# Designing a nanobody against a bacterial WGR domain-containing protein

The target, a WGR domain-containing protein from bacteria: MRMWMVPPETMCRQHLLGEHVELHMFVGTIKKGRGIDGFLEQRILEPFAIEQRHEALVAEMTRRGYNHKSPLYSPALPLKLKQVTVDAKASLTKLLRRCPECSALHSKIEKQ

The starting nanobody, numbered sequentially along its chain: QVQLQESGGGLVQAGGSLRLSCAASAALSSFSYIGWYRQAPGKERAAAAAALSDGGTWAADSVKGRFTISRDNAKNTVYLQMNSLKPEDTAVYYCAARLRNSIDDPYWGQGTQVTVSS

Co-folded model of the target and the binder:
């Protein structure tokens, strides 16, 4: 369970839909008051980016013809968490090493 | 449950060739991809080459032009033709496949050793 924060057009169907689901799971975790410190420490959750990230994923899902009807509204967050970011460059490197489909999409984009 | 069976590994001289096979227990059309990862001693496992669901193939830059992946859909099998082998290609090669519409980790074969001597 993580936020990738890489360009959504680079992500294969499984990673795109997977991150979309995981954003909803993060919001549910936060609303229930469950601990998120592990995700913050690993730099795989960017709490103040959740709504914007969800909209970016939904826009790409829409472009691909995938249906999405669930809005996402993040709860109020402590302002100290605004400093927590995901390293998108490191995330992309990891994604391309582990996923042939994401690597193929990235290569097509690089050739444009 | 998908089973993957690799074969074709072994010892080969630098500049030589090997062909790996991976037989799947399901139709190749069931997968979003099927292909090979490799893990050299002391390194992380990394994707090397794959057959993709759109009918195309992908290969990592380190093997592009030397490794070619092909399909036999009737046998549910993919092949990795490895040419111009180098000592740095020495690794355990694992077949991996992910089901379409799944966000789960891929299925893995048991691995086959490829050793390239200088």
């Amino acid at each position: 369970m993580r936020m990738w924060m890489v360009p959504p057009e680079t992500m294969c169907r499984q990673h795109l839909l997977g991150e979309h689901v995981e954003l909803h799971m993060f919001v549910g975790t936060i609303k229930k008051g469950r601990g998120i410190d592990g995700f913050l420490e690993q730099r795989i959750l960017e709490p103040f980016a959740i709504e914007q990230r969800h909209e970016a994923l939904v826009a790409e899902m829409t472009r691909r013809g995938y249906n999405h009807k669930s809005p996402l509204y993040s709860p109020a967050l402590p302002l100290k968490l605004k400093q927590v970011t995901v390293d998108a460059k490191a995330s992309l490197t990891k994604l391309l090493r582990r996923c042939p489909e994401c690597s193929a999409l990235h290569s097509k984009i690089e050739k444009q | 449950q998908v089973q993957l069976q690799e074969s074709g590994g072994g010892l080969v001289q630098a500049g030589g060739s090997l062909r790996l096979s991976c037989a799947a227990s399901a139709a190749l059309s069931s997968f979003s991809y099927i292909g090979w990862y490799r893990q050299a001693p002391g390194k992380e496992r990394a994707a090397a080459a794959a057959a993709l669901s759109d009918g195309g193939t992908w290969a990592a830059d380190s093997v592009k032009g030397r490794f070619t992946i092909s399909r036999d859909n009737a046998k549910n099998t993919v092949y990795l033709q490895m040419n111009s082998l180098k000592p740095e290609d020495t690794a355990v090669y694992y077949c991996a496949a992910r089901l379409r519409n799944s966000i789960d980790d891929p299925y893995w074969g048991q691995g086959t050793q490829v050793t390239v001597s200088s």

All structures and effects on binding described here are computed predictions, presumably reasonable guesses but not measurements.

## 1. Ser32Thr and Asn101Lys

Together, Ser32Thr in CDR1 and Asn101Lys in CDR3 are predicted to diminish binding greatly. In the starting binder, Ser32 donates a hydrogen bond to target Glu101, while Asn101 only grazes target Arg13 and Gln14. The mutant has no reliable pose. Threonine's methyl group may disturb the hydrogen bond, or lysine may be repelled by Arg13. The starting design remains the running best.

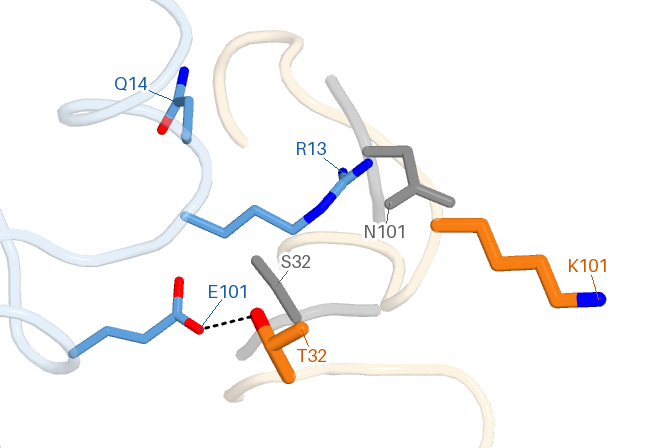
Ser32Thr and Asn101Lys beside target Arg13, Gln14 and Glu101, with old side chains in gray, new ones in orange and target residues in blue. In every panel, a dashed line is a polar contact in that particular model; the text counts only contacts that most of the models share.

## 2. Ile103Ala

Predicted binding falls sharply with Ile103Ala in CDR3. Isoleucine rests against Gln14 in a target helix, and with alanine the binder finds no convincing placement. The lost nonpolar bulk probably helps seat the loop, so Ile103 stays.

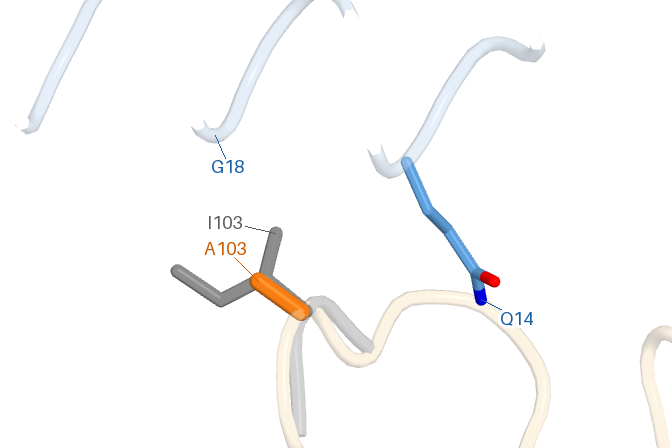
Ile103Ala near target Gln14 and Gly18.

## 3. Tyr33Trp and Leu52Arg

This mutant combines Tyr33Trp in CDR1 with Leu52Arg in CDR2 and is predicted to diminish binding severely. Binder Tyr33 lies against target Pro100 and Glu101, and Leu52 brushes those residues and Ala104. No dependable pose survives. Tryptophan may be too large, or arginine too polar beside proline and alanine. Neither is kept.

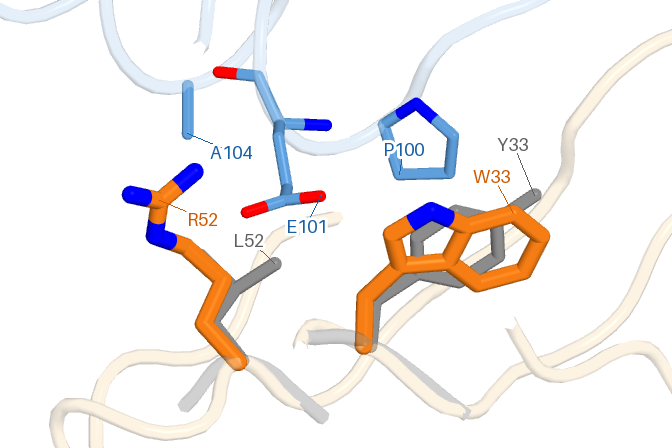
Tyr33Trp and Leu52Arg overlaid on the earlier pose, with target Pro100, Glu101 and Ala104.

## 4. Ala50Gln and Asn101Arg

A large loss of binding is predicted for Ala50Gln in CDR2 with Asn101Arg in CDR3, and both are discarded. The binder's small Ala50 sits against target Pro100, where glutamine may not fit. Arginine, like lysine earlier, could bring a positive charge near target Arg13. The mutant's placement is too uncertain to distinguish these explanations.

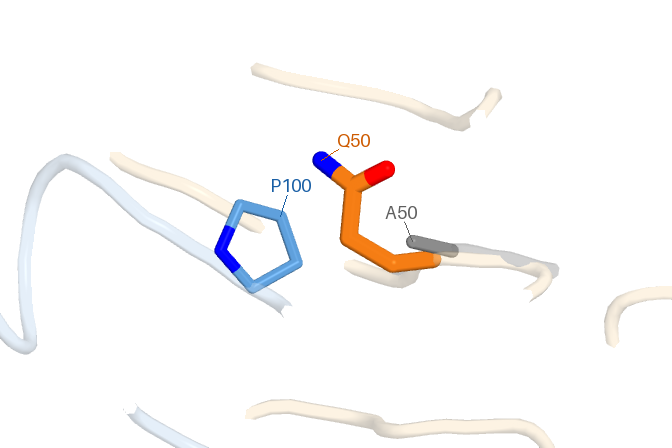
Ala50Gln overlaid on the earlier pose, with target Pro100.

## 5. Leu99Asp

Leu99Asp in CDR3 is predicted to leave binding essentially unchanged. Leucine scarcely reaches target Gln14, and aspartate makes no lasting contact, although binder Asn101 now leans on target Arg13. This side chain seems to matter little in the starting design, which remains the running best.

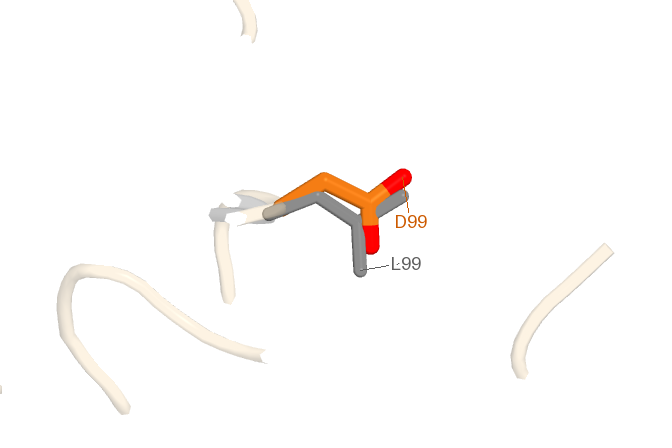
Leu99Asp, with no target residue close enough to be drawn.

## 6. Ile34Val and Leu52Phe

Ile34Val in CDR1 and Leu52Phe in CDR2 are together predicted to boost binding. Binder position 34 makes no steady target contact with either side chain. Phe52, however, packs against target Pro100, Glu101 and Ala104, which leucine only skimmed. Its broad ring is the likelier source of the gain, though it is not tested alone. Despite losing the salt bridge from binder Asp54 to target Lys108, this mutant becomes the running best.

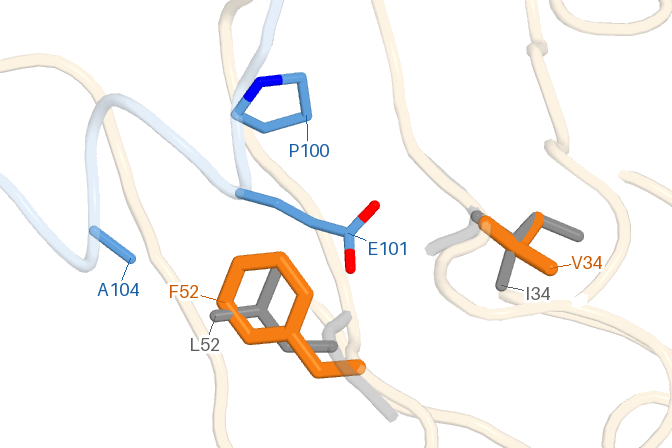
Leu52Phe and Ile34Val, with target Pro100, Glu101 and Ala104.

## 7. Arg98Ala and Ser102Gly

The CDR3 changes Arg98Ala and Ser102Gly are predicted to diminish binding drastically. Binder Arg98 packs against target Gln14, whereas Ser102 hardly meets it, and the mutant lacks a trustworthy pose. Removing the long arginine is the more obvious suspect, since it makes the fuller contact. The pair is set aside.

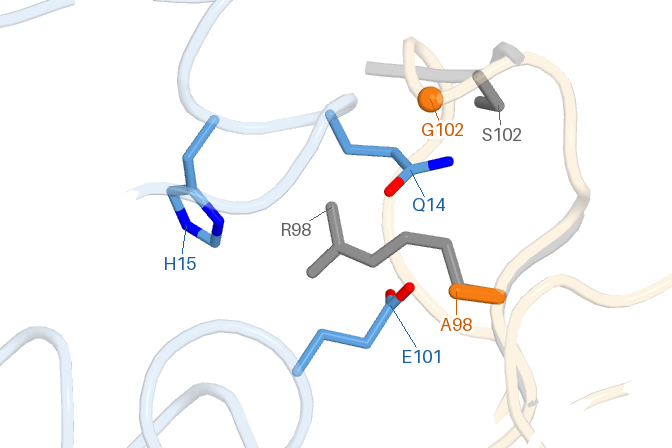
Arg98Ala and Ser102Gly overlaid on the earlier pose, with target Gln14, His15 and Glu101.

## 8. Phe52Asn and Ile103His

With Phe52Asn and Ile103His, binding is expected to drop steeply. In the running best, Phe52 covers the patch around target Pro100, and Ile103 touches target Gln14, Leu17 and Gly18. Both changes replace nonpolar packing groups with polar ones, which may explain why no clear pose emerges. Neither is carried forward.

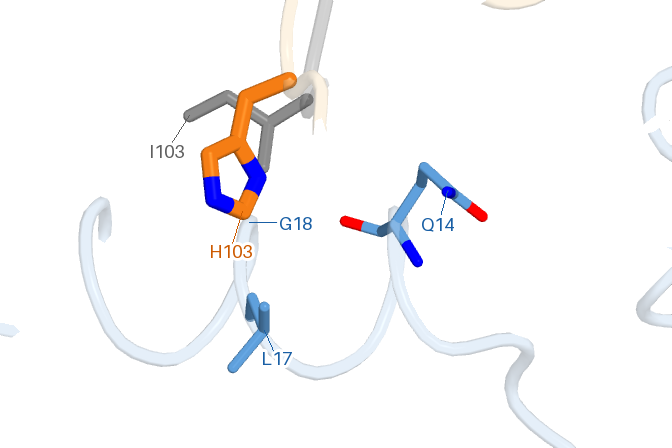
Ile103His overlaid on the earlier pose, with target Gln14, Leu17 and Gly18.

## 9. Ser102Gly and Asp104Tyr

Pairing Ser102Gly with Asp104Tyr in CDR3 is predicted to boost binding. Binder Asp104 had no steady partner, but tyrosine packs against target Gln14 and His15. The Gly102 backbone now forms a hydrogen bond to Gln14, as do binder Ser32, Arg98 and the Leu99 backbone, while Ile103 leaves target Leu17 and Gly18.

Glycine's flexibility may let the loop close around Gln14 as the new ring adds contact surface, but their contributions cannot be separated. Both enter the running best. The result also points to Arg98Ala as the likely problem in mutant 7.

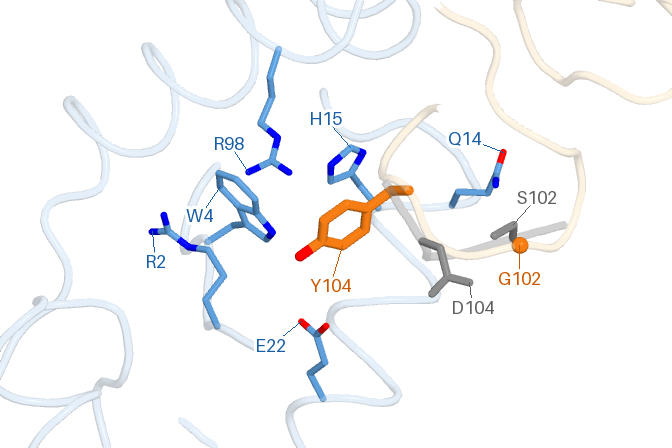
Asp104Tyr and Ser102Gly, with the old binder overlaid on the new pose beside target Trp4, Gln14, His15 and Glu22.

## 10. Ala50Leu

On its own, Ala50Leu is predicted to diminish binding greatly. Alanine's methyl group fits against target Pro100, and leucine leaves the binder without a credible pose. Since leucine is also nonpolar, size is the probable cause, consistent with the glutamine in mutant 4. Ala50 is retained.

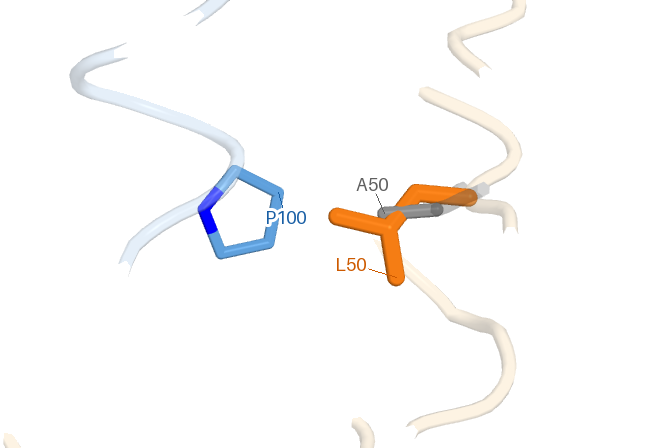
Ala50Leu beside target Pro100.

## 11. Tyr33Ile and Phe52Pro

Predicted binding suffers heavily under Tyr33Ile and Phe52Pro. These changes remove the binder's aromatic rings from target Pro100 and Glu101, and the complex is no longer placed with confidence. Flat rings often stack well on proline, and neither replacement offers such a face. Pro52 may also distort the CDR2 backbone. The running best stands.

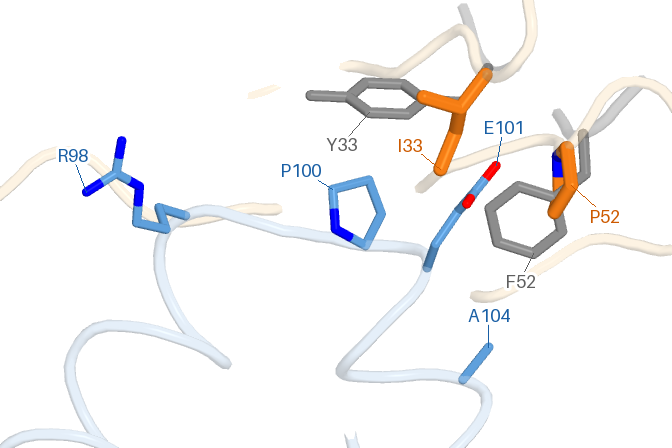
Tyr33Ile and Phe52Pro overlaid on the earlier pose, with target Arg98, Pro100, Glu101 and Ala104.

## 12. Arg98Tyr and Arg100His

Arg98Tyr with Arg100His, both in CDR3, is predicted to diminish binding sharply. Binder Arg98 now packs against and hydrogen-bonds to target Gln14 while forming a salt bridge with target Glu101. Binder Arg100 only brushes Gln14. Tyrosine cannot supply the salt bridge, a plausible reason that the mutant has no settled pose. Both arginines stay.

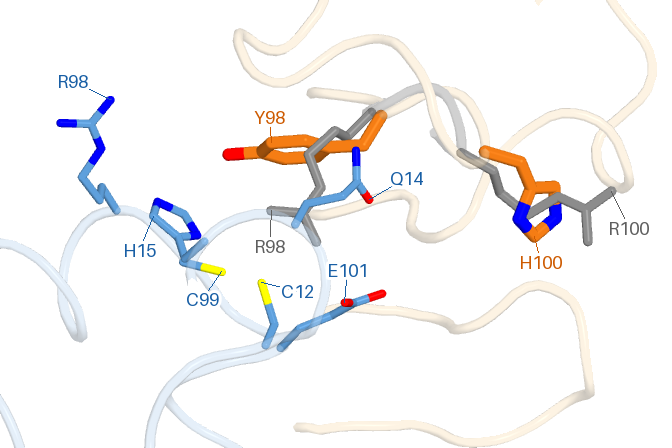
Arg98Tyr and Arg100His overlaid on the earlier pose, with target Gln14, His15, Arg98 and Glu101.

## 13. Gly102His

The single change Gly102His is predicted to diminish binding, though less severely. Glycine's backbone hydrogen bond to target Gln14 disappears, and histidine makes only a glancing contact. The loop may need a conformation here that is easiest without a side chain, so Gly102 is kept.

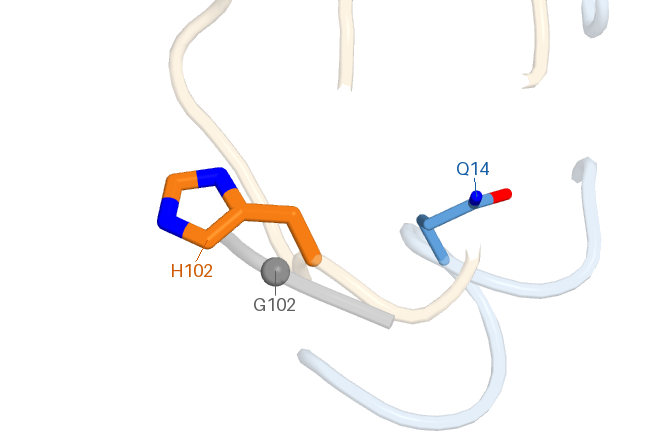
Gly102His beside target Gln14.

## 14. Leu99Tyr

A boost in binding is predicted for Leu99Tyr. Binder position 99 keeps its backbone hydrogen bond to target Gln14, and the new ring adds no target contact. Instead, binder Tyr104 gains packing against target Trp4 and Glu22. The effect therefore seems indirect, perhaps through a better-supported CDR3 loop. This mutant becomes the running best.

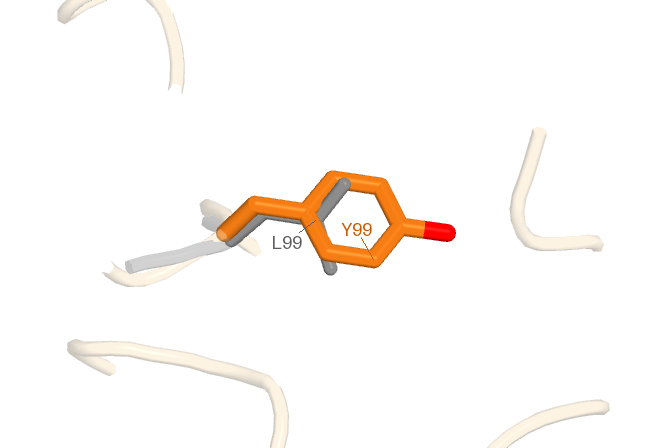
Leu99Tyr, with no target residue near enough to be drawn.

## 15. Phe52Tyr and Tyr99Asp

Combined, Phe52Tyr and Tyr99Asp are predicted to diminish binding markedly, leaving no reliable pose. The added hydroxyl at binder position 52 may fit poorly against target Pro100, Glu101 and Ala104. Aspartate at binder position 99 was tolerated in mutant 5, but that was before this backbone bonded to target Gln14, and it may not support the present loop. Neither change is adopted.

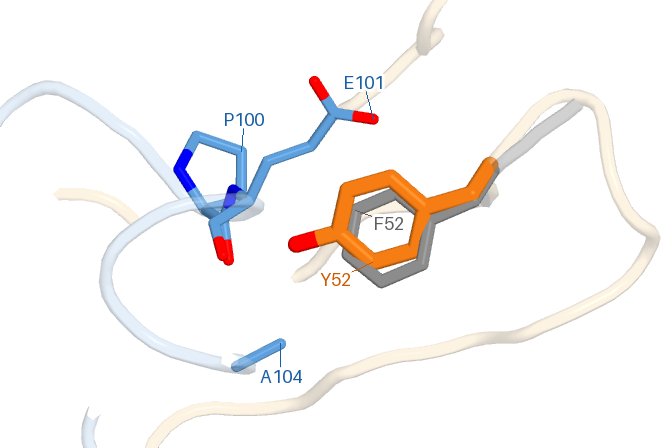
Phe52Tyr overlaid on the earlier pose, with target Pro100, Glu101 and Ala104.

## 16. Trp58Tyr and Tyr104Phe

Trp58Tyr in CDR2 and Tyr104Phe in CDR3 bring a large predicted loss of binding. The smaller ring at binder position 58 still meets target Pro100 and Ser103 but no longer reaches Ala104. Binder Tyr104 hydrogen-bonds to target Trp4 and Glu22 and packs against them and Gln14, His15 and Gly18, whereas phenylalanine holds none of these contacts.

The hydroxyl thus appears to anchor the ring, although the change at 58 may share responsibility. Added packing of binder Ala47 against target Pro100 does not compensate, and the mutant is dropped.

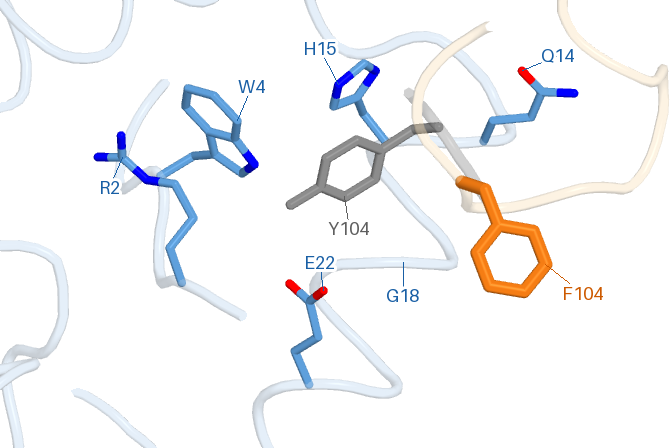
Tyr104Phe with target Trp4, Gln14, His15, Gly18 and Glu22.

## 17. Arg100Asn and Gly102Gln

Binding is predicted to diminish with Arg100Asn and Gly102Gln. Binder Asn100 gains a backbone hydrogen bond to target Gln14, and Ala47 packs against target Pro100. However, binder positions 99, 102 and 103 lose their backbone bonds to Gln14, and Tyr104 loses its packing on target Trp4. As with histidine, a large side chain at 102 may disturb the loop. The running best is unchanged.

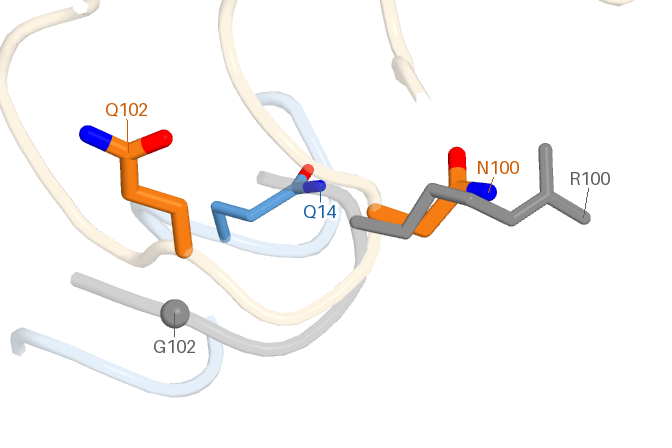
Arg100Asn and Gly102Gln beside target Gln14.

## 18. Ser32Gly and Arg98Glu

The pair Ser32Gly and Arg98Glu is predicted to diminish binding greatly and is not kept. Both original binder residues hydrogen-bond to target Gln14. Glycine removes serine's hydroxyl, while glutamate puts a negative charge where arginine paired with target Glu101. Either could explain the absence of a convincing pose.

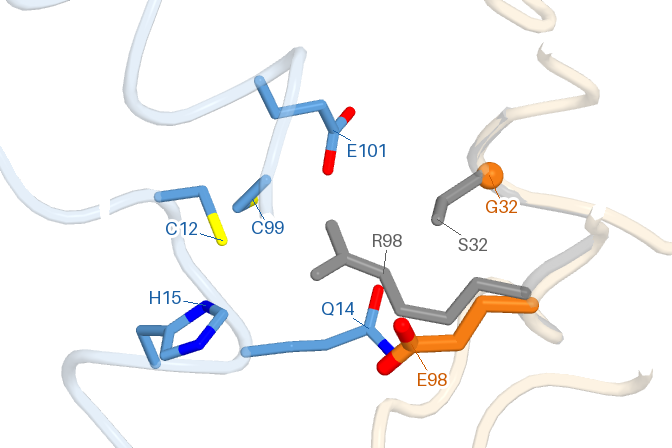
Arg98Glu and Ser32Gly overlaid on the earlier pose, with target Gln14, His15 and Glu101.

## What this target wants from a binder

The best design overall is mutant 14, which carries Ile34Val, Leu52Phe, Leu99Tyr, Ser102Gly and Asp104Tyr. It has a confidently modelled interface and is predicted to bind far better than the starting nanobody.

Its sequence: QVQLQESGGGLVQAGGSLRLSCAASAALSSFSYVGWYRQAPGKERAAAAAAFSDGGTWAADSVKGRFTISRDNAKNTVYLQMNSLKPEDTAVYYCAARYRNGIYDPYWGQGTQVTVSS

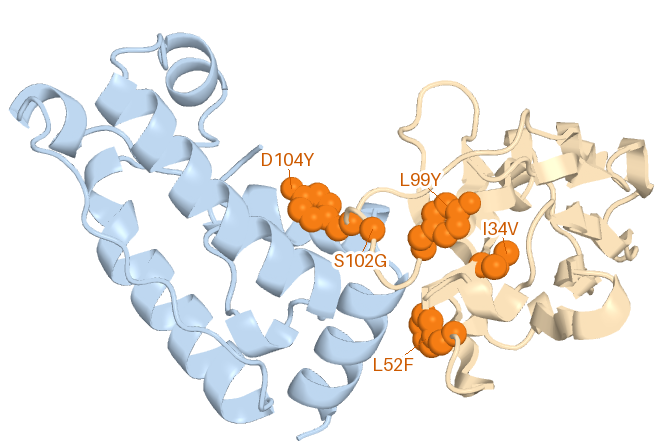
The final complex, with the target in pale blue, the binder in pale orange and side chains that differ from the start as orange spheres.

Around target Pro100, the predictions favor aromatic binder residues, Tyr33, Phe52 and Trp58, with a small alanine at 50. Nearby, the binder's framework holds the same stretch of target: Glu44 forms a salt bridge with target Arg97, Ala47 bonds to that residue's backbone, and Tyr37 bonds to the backbone of target Arg98. These framework positions are never varied.

Around target Gln14, they favor hydrogen bonds from binder Ser32, Arg98 and the CDR3 backbone, with that arginine also pairing with target Glu101. The loop does best with tyrosine at 99, glycine at 102, isoleucine at 103 and a tyrosine at 104 that can bond to target Trp4 and Glu22.

The clearest things to avoid, each supported by a single change, are extra bulk at binder positions 50 and 102 and trimming Ile103 to alanine. Paired changes also argue, less directly, against replacing binder Arg98, Tyr33 or Phe52, removing the Tyr104 hydroxyl, or placing a positive charge at binder position 101.